Interviewer: The target is a nuclear transport factor 2 family protein from Streptomyces: MTLDFSSVIDLPPMTVPLDEYVQVLGQAFAPFSATHHTITGHVIEIDGDRATLHAHVRAEHWVPTERAGGGPDRWLVIGFYDNEAIRTPQGWRLSSVKLTATHQENAHLPGPAPVT

The starting nanobody, numbered sequentially along its chain, is: QVQLQESGGGLVQAGGSLRLSCAASGRTVSDYGMGWFRQAPGKEREFVATIGSFVILTYYTDSVKGRFTISRDNAKNTVYLQMNSLKPDDTAVYYCAARRGILGVFYRPESVDYWGQGTQVTVSS

Backbone model:
Amino acid sequence: MTLDFSSVIDLPPMTVPLDEYVQVLGQAFAPFSATHHTITGHVIEIDGDRATLHAHVRAEHWVPTERAGGGPDRWLVIGFYDNEAIRTPQGWRLSSVKLTATHQENAHLPGPAPVT
Amino acid sequence: QVQLQESGGGLVQAGGSLRLSCAASGRTVSDYGMGWFRQAPGKEREFVATIGSFVILTYYTDSVKGRFTISRDNAKNTVYLQMNSLKPDDTAVYYCAARRGILGVFYRPESVDYWGQGTQVTVSS
């Protein structure tokens, strides 16, 4: 499956096996003390064995207090998912995930700390 | 302040192996993304590999996939680059790099917060 998180992570689009993607997600969320992702406004189009999914996202991630260093502790991402799925003998499977971030707050939390 | 010091470079014949080490000091880098870049004479510094705070989050430039492996040992505050099946085109100065942040991975030089001094790798035919 193809992953495109380049709007929030300094990596190009990548192709990975689905089971590796699930493991990467588990590891990526481990450092946060809490997460809350709101997905709304789904637009789903099905064409035979292929589907596209478009949705709005508000993704919130909090870090443990010691990692915030006395500053803001919530990384906010607002944007869109544009995903694709394929029908297999085992059912529908994601084949592509793309996040387009249109607004972020405290984007430094997953990357470099701000210089003060 | 993070200081990065590479070691393990040298002269090796094509087909050989070499393991680079990057020791960090000044701060623990367990929360940093780490990586390697290289620069051949007369060329721009190019991305080689990156590893996030979590070892499963790795990324390699295409020319080294399957031959190079990045790893880290947080207890030793050290990152490694295992280089197998070396080719003359791998000849370069190799630089350790660090980026602060929970996920911390990078492939663009502009995203790097701290650079090492570099270690020379020379692959003879």
């Amino acid at each position: 499956m193809t992953l495109d998180f380049s709007s929030v992570i300094d990596l190009p689009p990548m192709t990975v096996p689905l089971d590796e993607y699930v493991q990467v997600l588990g590891q990526a969320f481990a450092p946060f003390s809490a997460t809350h992702h709101t997905i709304t406004g789904h637009v789903i189009e099905i064409d035979g064995d292929r589907a596209t999914l478009h949705a709005h996202v508000r993704a919130e991630h909090w870090v443990p207090t010691e990692r915030a260093g006395g500053g803001p502790d919530r990384w906010l991402v607002i944007g869109f998912y544009d995903n694709e799925a394929i029908r297999t003998p085992q059912g529908w499977r994601l084949s592509s995930v793309k996040l387009t971030a249109t607004h972020q707050e405290n984007a430094h939390l997953p990357g470099p700390a701000p210089v003060t | 302040q993070v200081q990065l010091q590479e070691s393990g470079g040298g002269l090796v014949q094509a087909g050989g192996s070499l393991r680079l080490s990057c020791a960090a000091s000044g701060r623990t880098v367990s929360d940093y993304g780490m990586g390697w870049f290289r620069q051949a004479p007369g060329k721009e510094r190019e991305f080689v590999a990156t590893i996030g705070s979590f070892v499963i989050l790795t990324y390699y430039t295409d020319s080294v996939k399957g031959r190079f492996t990045i790893s880290r040992d947080n207890a030793k505050n050290t990152v490694y680059l295992q280089m197998n099946s070396l080719k003359p085109d791998d000849t370069a100065v190799y630089y350790c790099a660090a980026r602060r942040g929970i996920l911390g991975v990078f492939y663009r030089p502009e995203s790097v917060d701290y650079w090492g001094q570099g270690t020379q790798v020379t692959v003879s035919s």

Designer: Every structure and binding outcome here is computed rather than measured.

Interviewer: Evaluate Y59S with R100D: better binder, worse, or equivalent?

Designer: Far worse, by prediction, with no reliable pose. In CDR2, Y59 lies against the target's L11, P12 and M14, a surface serine is probably too small to cover. R100 in CDR3 only grazes the target, but either mutation could be responsible.

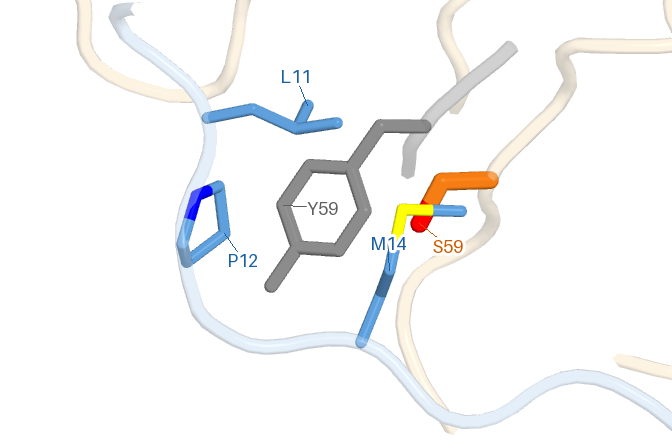
Y59S beside target L11, P12 and M14, with the old side chain gray, the new one orange and target residues blue. Each close-up shows one of several predicted models, with close polar atoms joined by dashes; a bond that most other predictions lack is treated as absent in the text.

Interviewer: Is R100K with G104Y a downgrade from the parent?

Designer: Yes, a predicted downgrade, with the binding mode uncertain. Lysine keeps the charge at 100. G104 in CDR3 makes a backbone hydrogen bond with target P110, and tyrosine may not fit there.

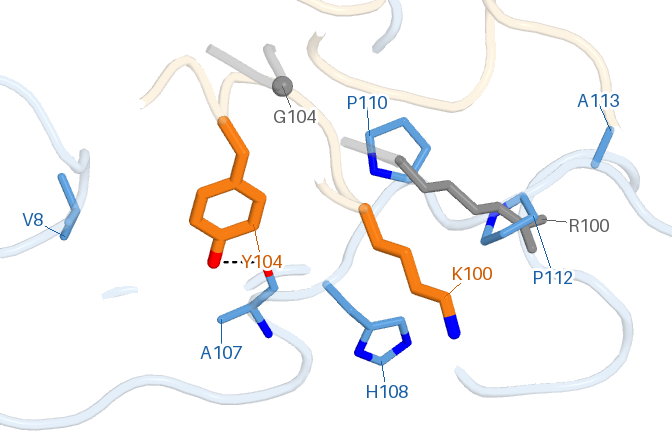
G104Y and R100K with target V8, A107, H108, P110, P112 and A113.

Interviewer: Is L103D likely to hurt the interaction?

Designer: Yes, it is predicted to hurt badly, leaving no dependable pose. This CDR3 leucine rests on target I9, and burying a charge against that hydrophobic side chain is probably costly.

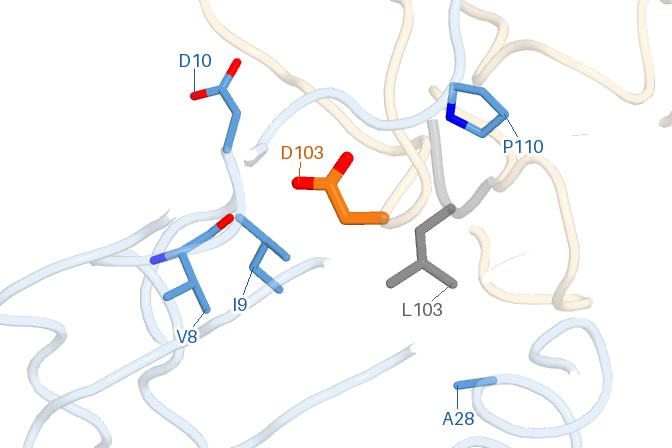
L103D with target V8, I9, D10, A28 and P110.

Interviewer: Your verdict on V112L: tighter, looser, or the same?

Designer: Looser, as modelled, and without a settled pose. V112 in CDR3 has no consistent contact with the target, so contacts don't explain this.

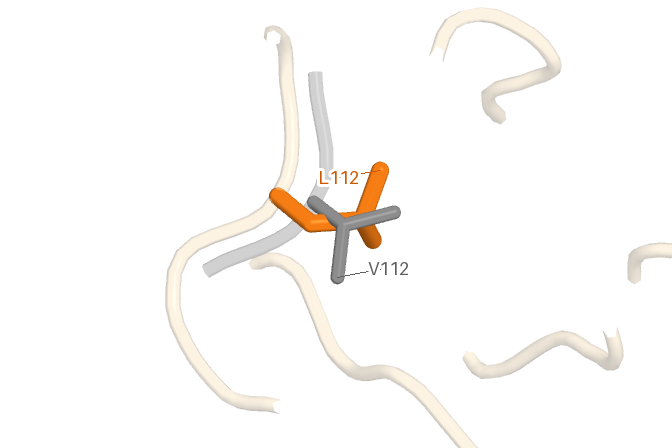
V112L, with no target residue close enough to draw.

Interviewer: Does R99Y make this a weaker binder?

Designer: Yes, it is expected to be much weaker, and cannot be placed confidently. R99 in CDR3 leans on target P112. A rigid ring may be a poor substitute for arginine's flexible, charged chain.

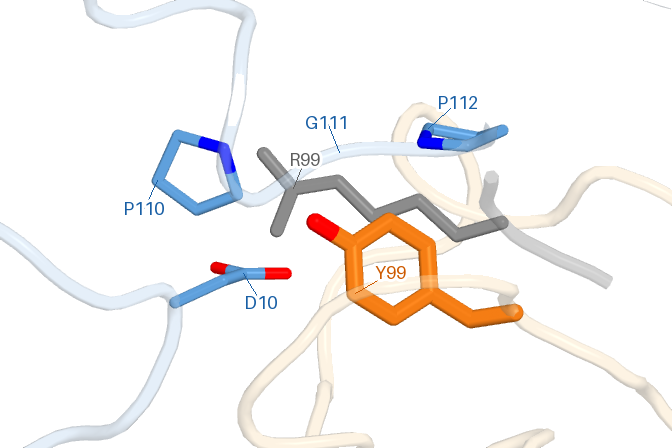
R99Y with target D10, P110, G111 and P112.

Interviewer: Does S111T retain, exceed, or fall short of the parent's binding?

Designer: It roughly retains it in the predictions. Both residues at this CDR3 position touch target D10 and hydrogen-bond to it, as their shared hydroxyl would suggest. The parent keeps serine.

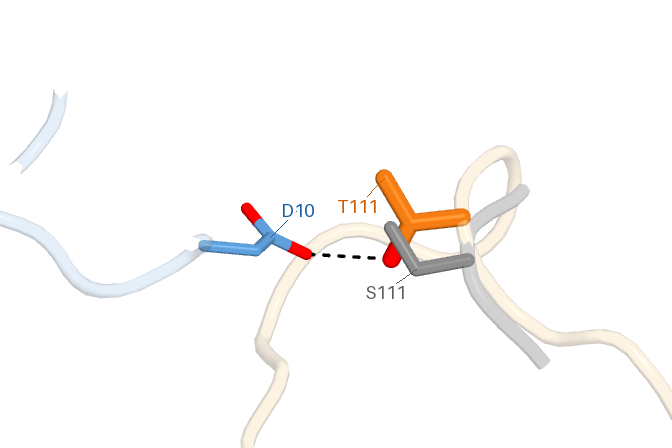
S111T beside target D10.

Interviewer: How does R99W with R108H rate: better, worse, or equivalent?

Designer: Far worse in the model, with no trustworthy pose. Another ring replaces R99, while CDR3 gives up the arginine at 108 that forms a salt bridge with target D10. Mostly neutral histidine is unlikely to replace that pairing, though either mutation may account for the drop.

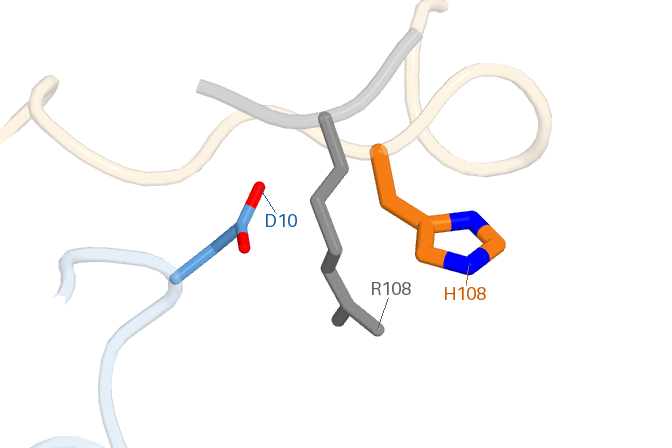
R108H near target D10, with the variant laid onto the parent's pose.

Interviewer: Should G101I with I102H count as a downgrade?

Designer: Yes, a computed downgrade, with the pose unresolved. In CDR3, G101 brushes target L109 to G111, while I102 nestles against target P31, F32 and V63. Added bulk at 101 or polarity at 102 could upset that fit.

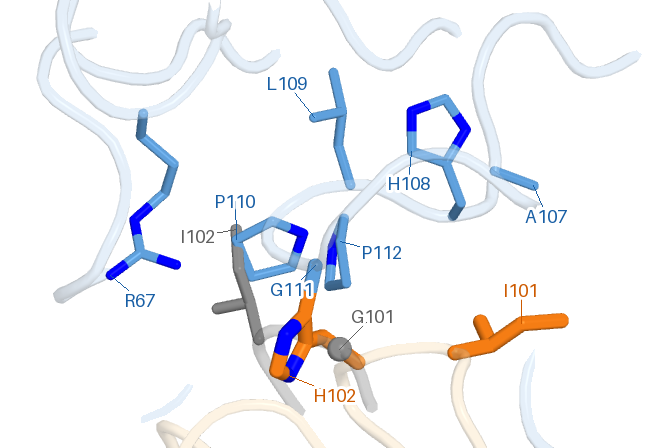
I102H and G101I with target R67 and A107 through P112.

Interviewer: Would T50V with G104V harm the interaction?

Designer: Yes, harm is predicted, and no clear pose emerges. T50 in CDR2 hardly reaches target L11. G104 again gains a side chain, so its backbone bond to target P110 may need glycine, but neither candidate tests that alone.

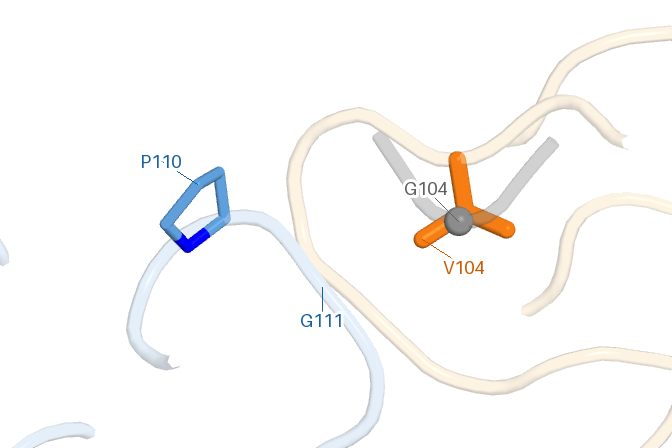
G104V beside target P110 and G111.

Interviewer: Tighter, looser, or the same for V55T with S111K?

Designer: Tighter, by prediction, so this becomes the parent. In CDR2, V55 has no steady contact, whereas T55 settles against target A28 and F32. K111 loses serine's hydrogen bond to target D10 but still touches it, and its positive charge may suit that acid. The credit can't be divided.

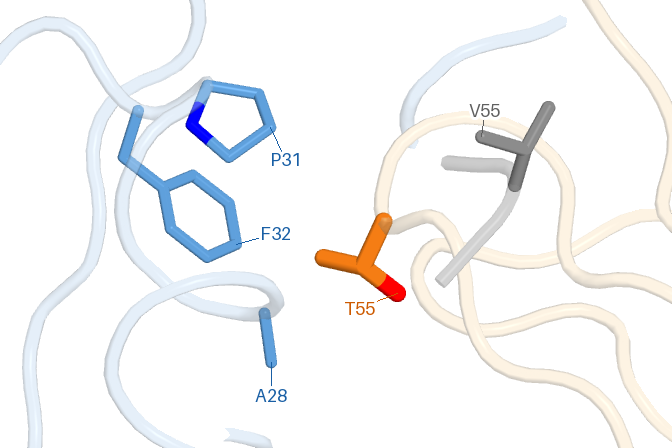
V55T with target A28, P31 and F32, the old binder laid onto the new pose.

Interviewer: Does L103T weaken binding?

Designer: No, predicted binding is stronger, and the mutation carries forward. Leucine touches target I9 and W75 in the parent. Threonine keeps both contacts and adds packing against target V8 and a hydrogen bond to its backbone. Unlike aspartate, it offers a polar group without a charge, which plausibly suits this partly hydrophobic spot.

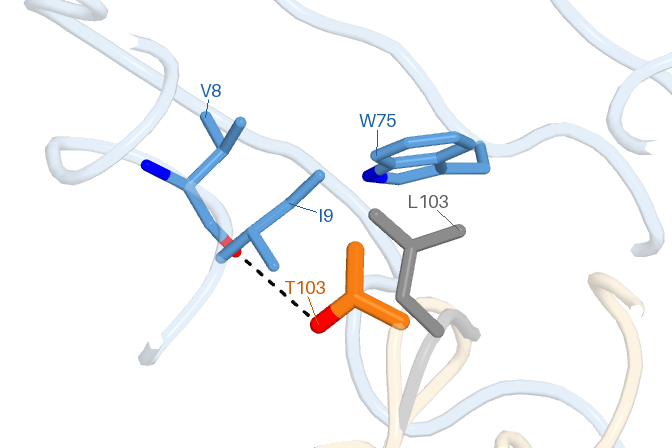
L103T with target V8, I9 and W75.

Interviewer: Does L57I with V105Y match, exceed, or fall short of the parent?

Designer: It falls far short in the model. In CDR2, I57 packs against target M14 and V24, where leucine only skims the target. In CDR3, Y105 keeps valine's contact with target L11 and adds I9. Other contacts appear too, but binder F54 loses target F32 and V63, and binder S30 loses its hydrogen bond to target R67. The local gains may come at the cost of the wider fit.

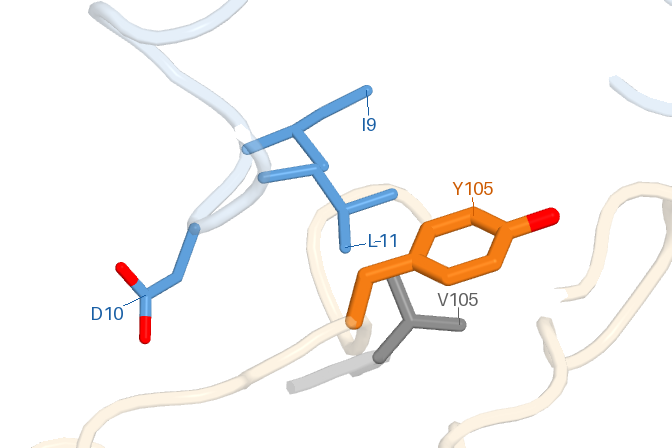
V105Y with target I9, D10 and L11.

Interviewer: Evaluate S53I with I102L: better, worse, or equivalent?

Designer: Far worse, as computed, with no convincing pose. S53 in CDR2 just grazes target P110. The parent's I102 packs against target F32, W75 and L109 and makes backbone hydrogen bonds with target A107 and L109. Leucine's different branching might disturb this, or isoleucine might crowd position 53.

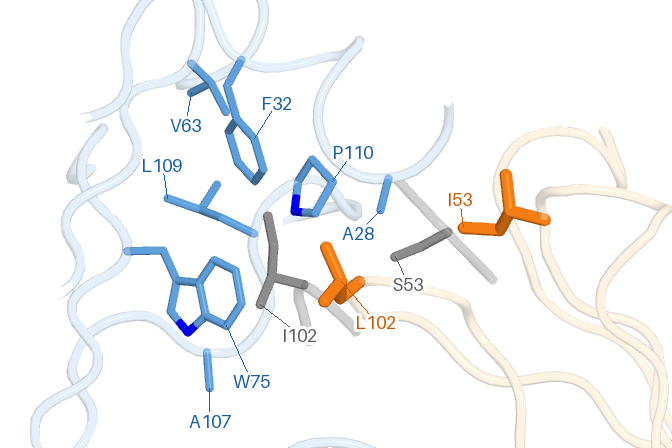
I102L and S53I with target A28, F32, V63, W75, A107, L109 and P110.

Interviewer: Is F106Y a step down?

Designer: Yes, a large predicted step down. Both rings at this CDR3 position lie against target D10, and binder F54 even gains a contact with target R67. The contacts don't explain why one hydroxyl costs so much.

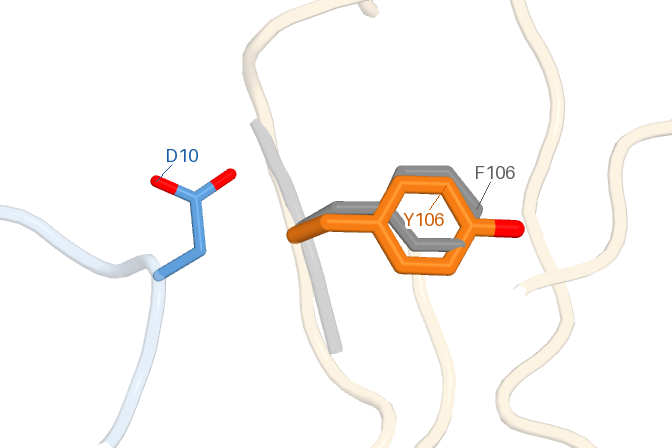
F106Y beside target D10.

Interviewer: Is D31P with Y59K likely to hurt?

Designer: Yes, severely, the predictions say, and the pose becomes uncertain. Proline removes the CDR1 acid that forms a salt bridge with target R67, while lysine replaces the ring covering target L11, P12 and M14. Either loss could matter.

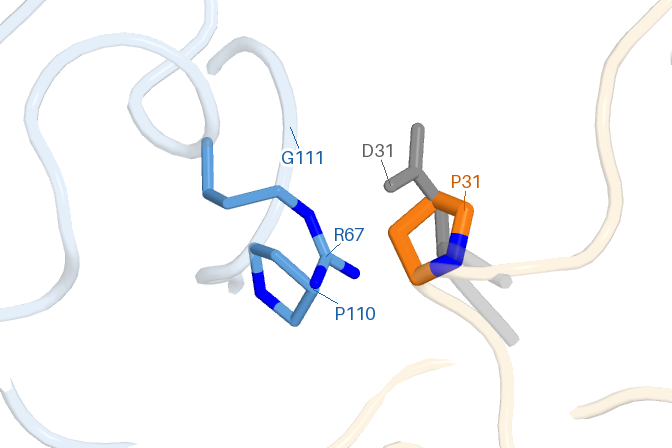
D31P with target R67, P110 and G111, the variant laid onto the parent's pose.

Interviewer: And the verdict on V29I with M34I: tighter, looser, or the same?

Designer: Tighter, as modelled, making this the new parent. Neither CDR1 position steadily touches the target, before or after. Elsewhere, binder I56 gains packing on target P31, binder L57 on target A28, and binder R100 gains a hydrogen bond to the backbone of target H108. The pair may act indirectly, by adjusting how the loops sit.

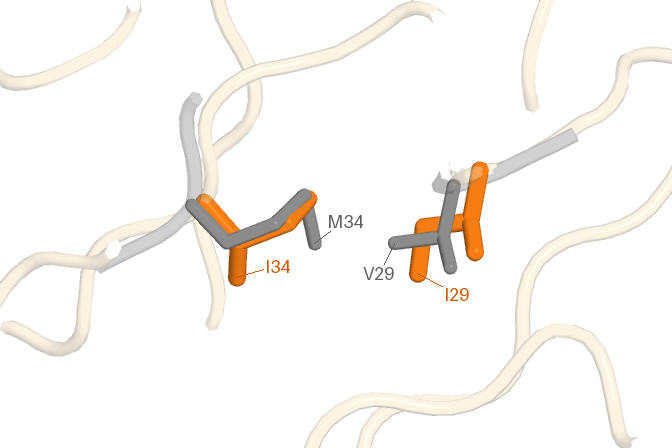
V29I and M34I, with no target residue close enough to draw.

Interviewer: Does R100E with T103L give a weaker binder?

Designer: Yes, a much weaker one by prediction. R100 hydrogen-bonds to the backbone of target H108, P110 and P112. Glutamate cannot donate such bonds and merely rests against P112. Leucine at 103 keeps target I9 and W75 but forfeits the bond to V8, and binder I56 shifts from target P31 to Q27. Both mutations probably contribute.

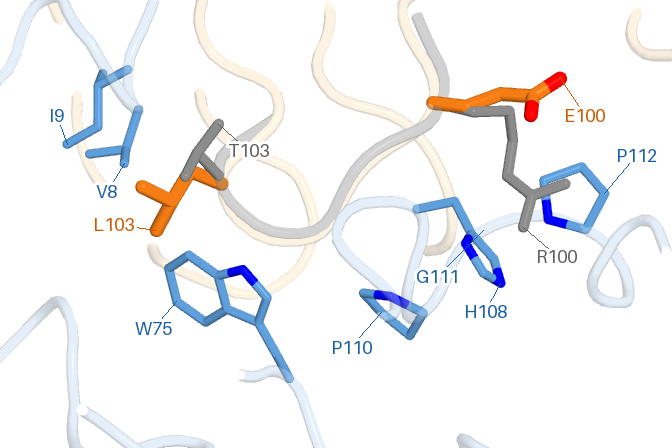
T103L and R100E with target V8, I9, W75, H108, P110, G111 and P112.

Interviewer: Which design is best overall?

Designer: The one carrying V29I, M34I, V55T, L103T and S111K. It is predicted to bind far better than the start, with moderate confidence in its interface: QVQLQESGGGLVQAGGSLRLSCAASGRTISDYGIGWFRQAPGKEREFVATIGSFTILTYYTDSVKGRFTISRDNAKNTVYLQMNSLKPDDTAVYYCAARRGITGVFYRPEKVDYWGQGTQVTVSS

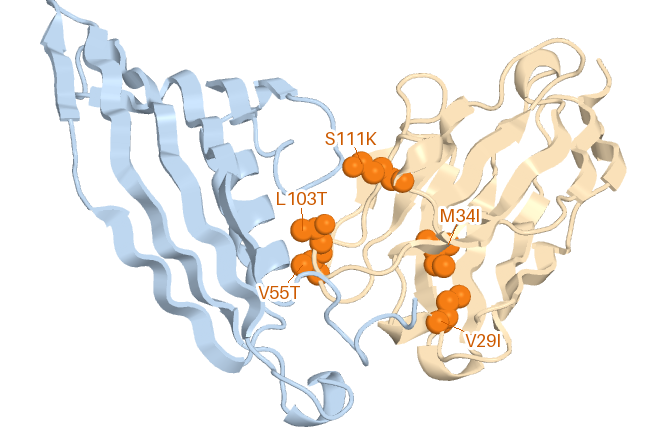
The final complex, target pale blue and binder pale orange, with side chains that differ from the start as orange spheres.

Interviewer: What does this target want from a binder?

Designer: The predictions favor a CDR3 that hydrogen-bonds to the target's loops, through arginine at 100, threonine at 103 and the backbone of I102. Around target D10 they favor F106, Y107, a salt bridge from R108 and perhaps K111. Target R67 pairs with an acid at binder position 31.

Hydrophobic surfaces carry the rest: binder Y59 covers target L11, P12 and M14, while binder F54, T55 and I102 gather around target F32. The isoleucines at 29 and 34 may help from behind the interface.

The predictions disfavor aspartate at 103, tyrosine at 99 or 106, and leucine at 112. Acids at 100 and replacements for Y59, I102 or G104 also look unfavorable, though those appear only alongside other mutations.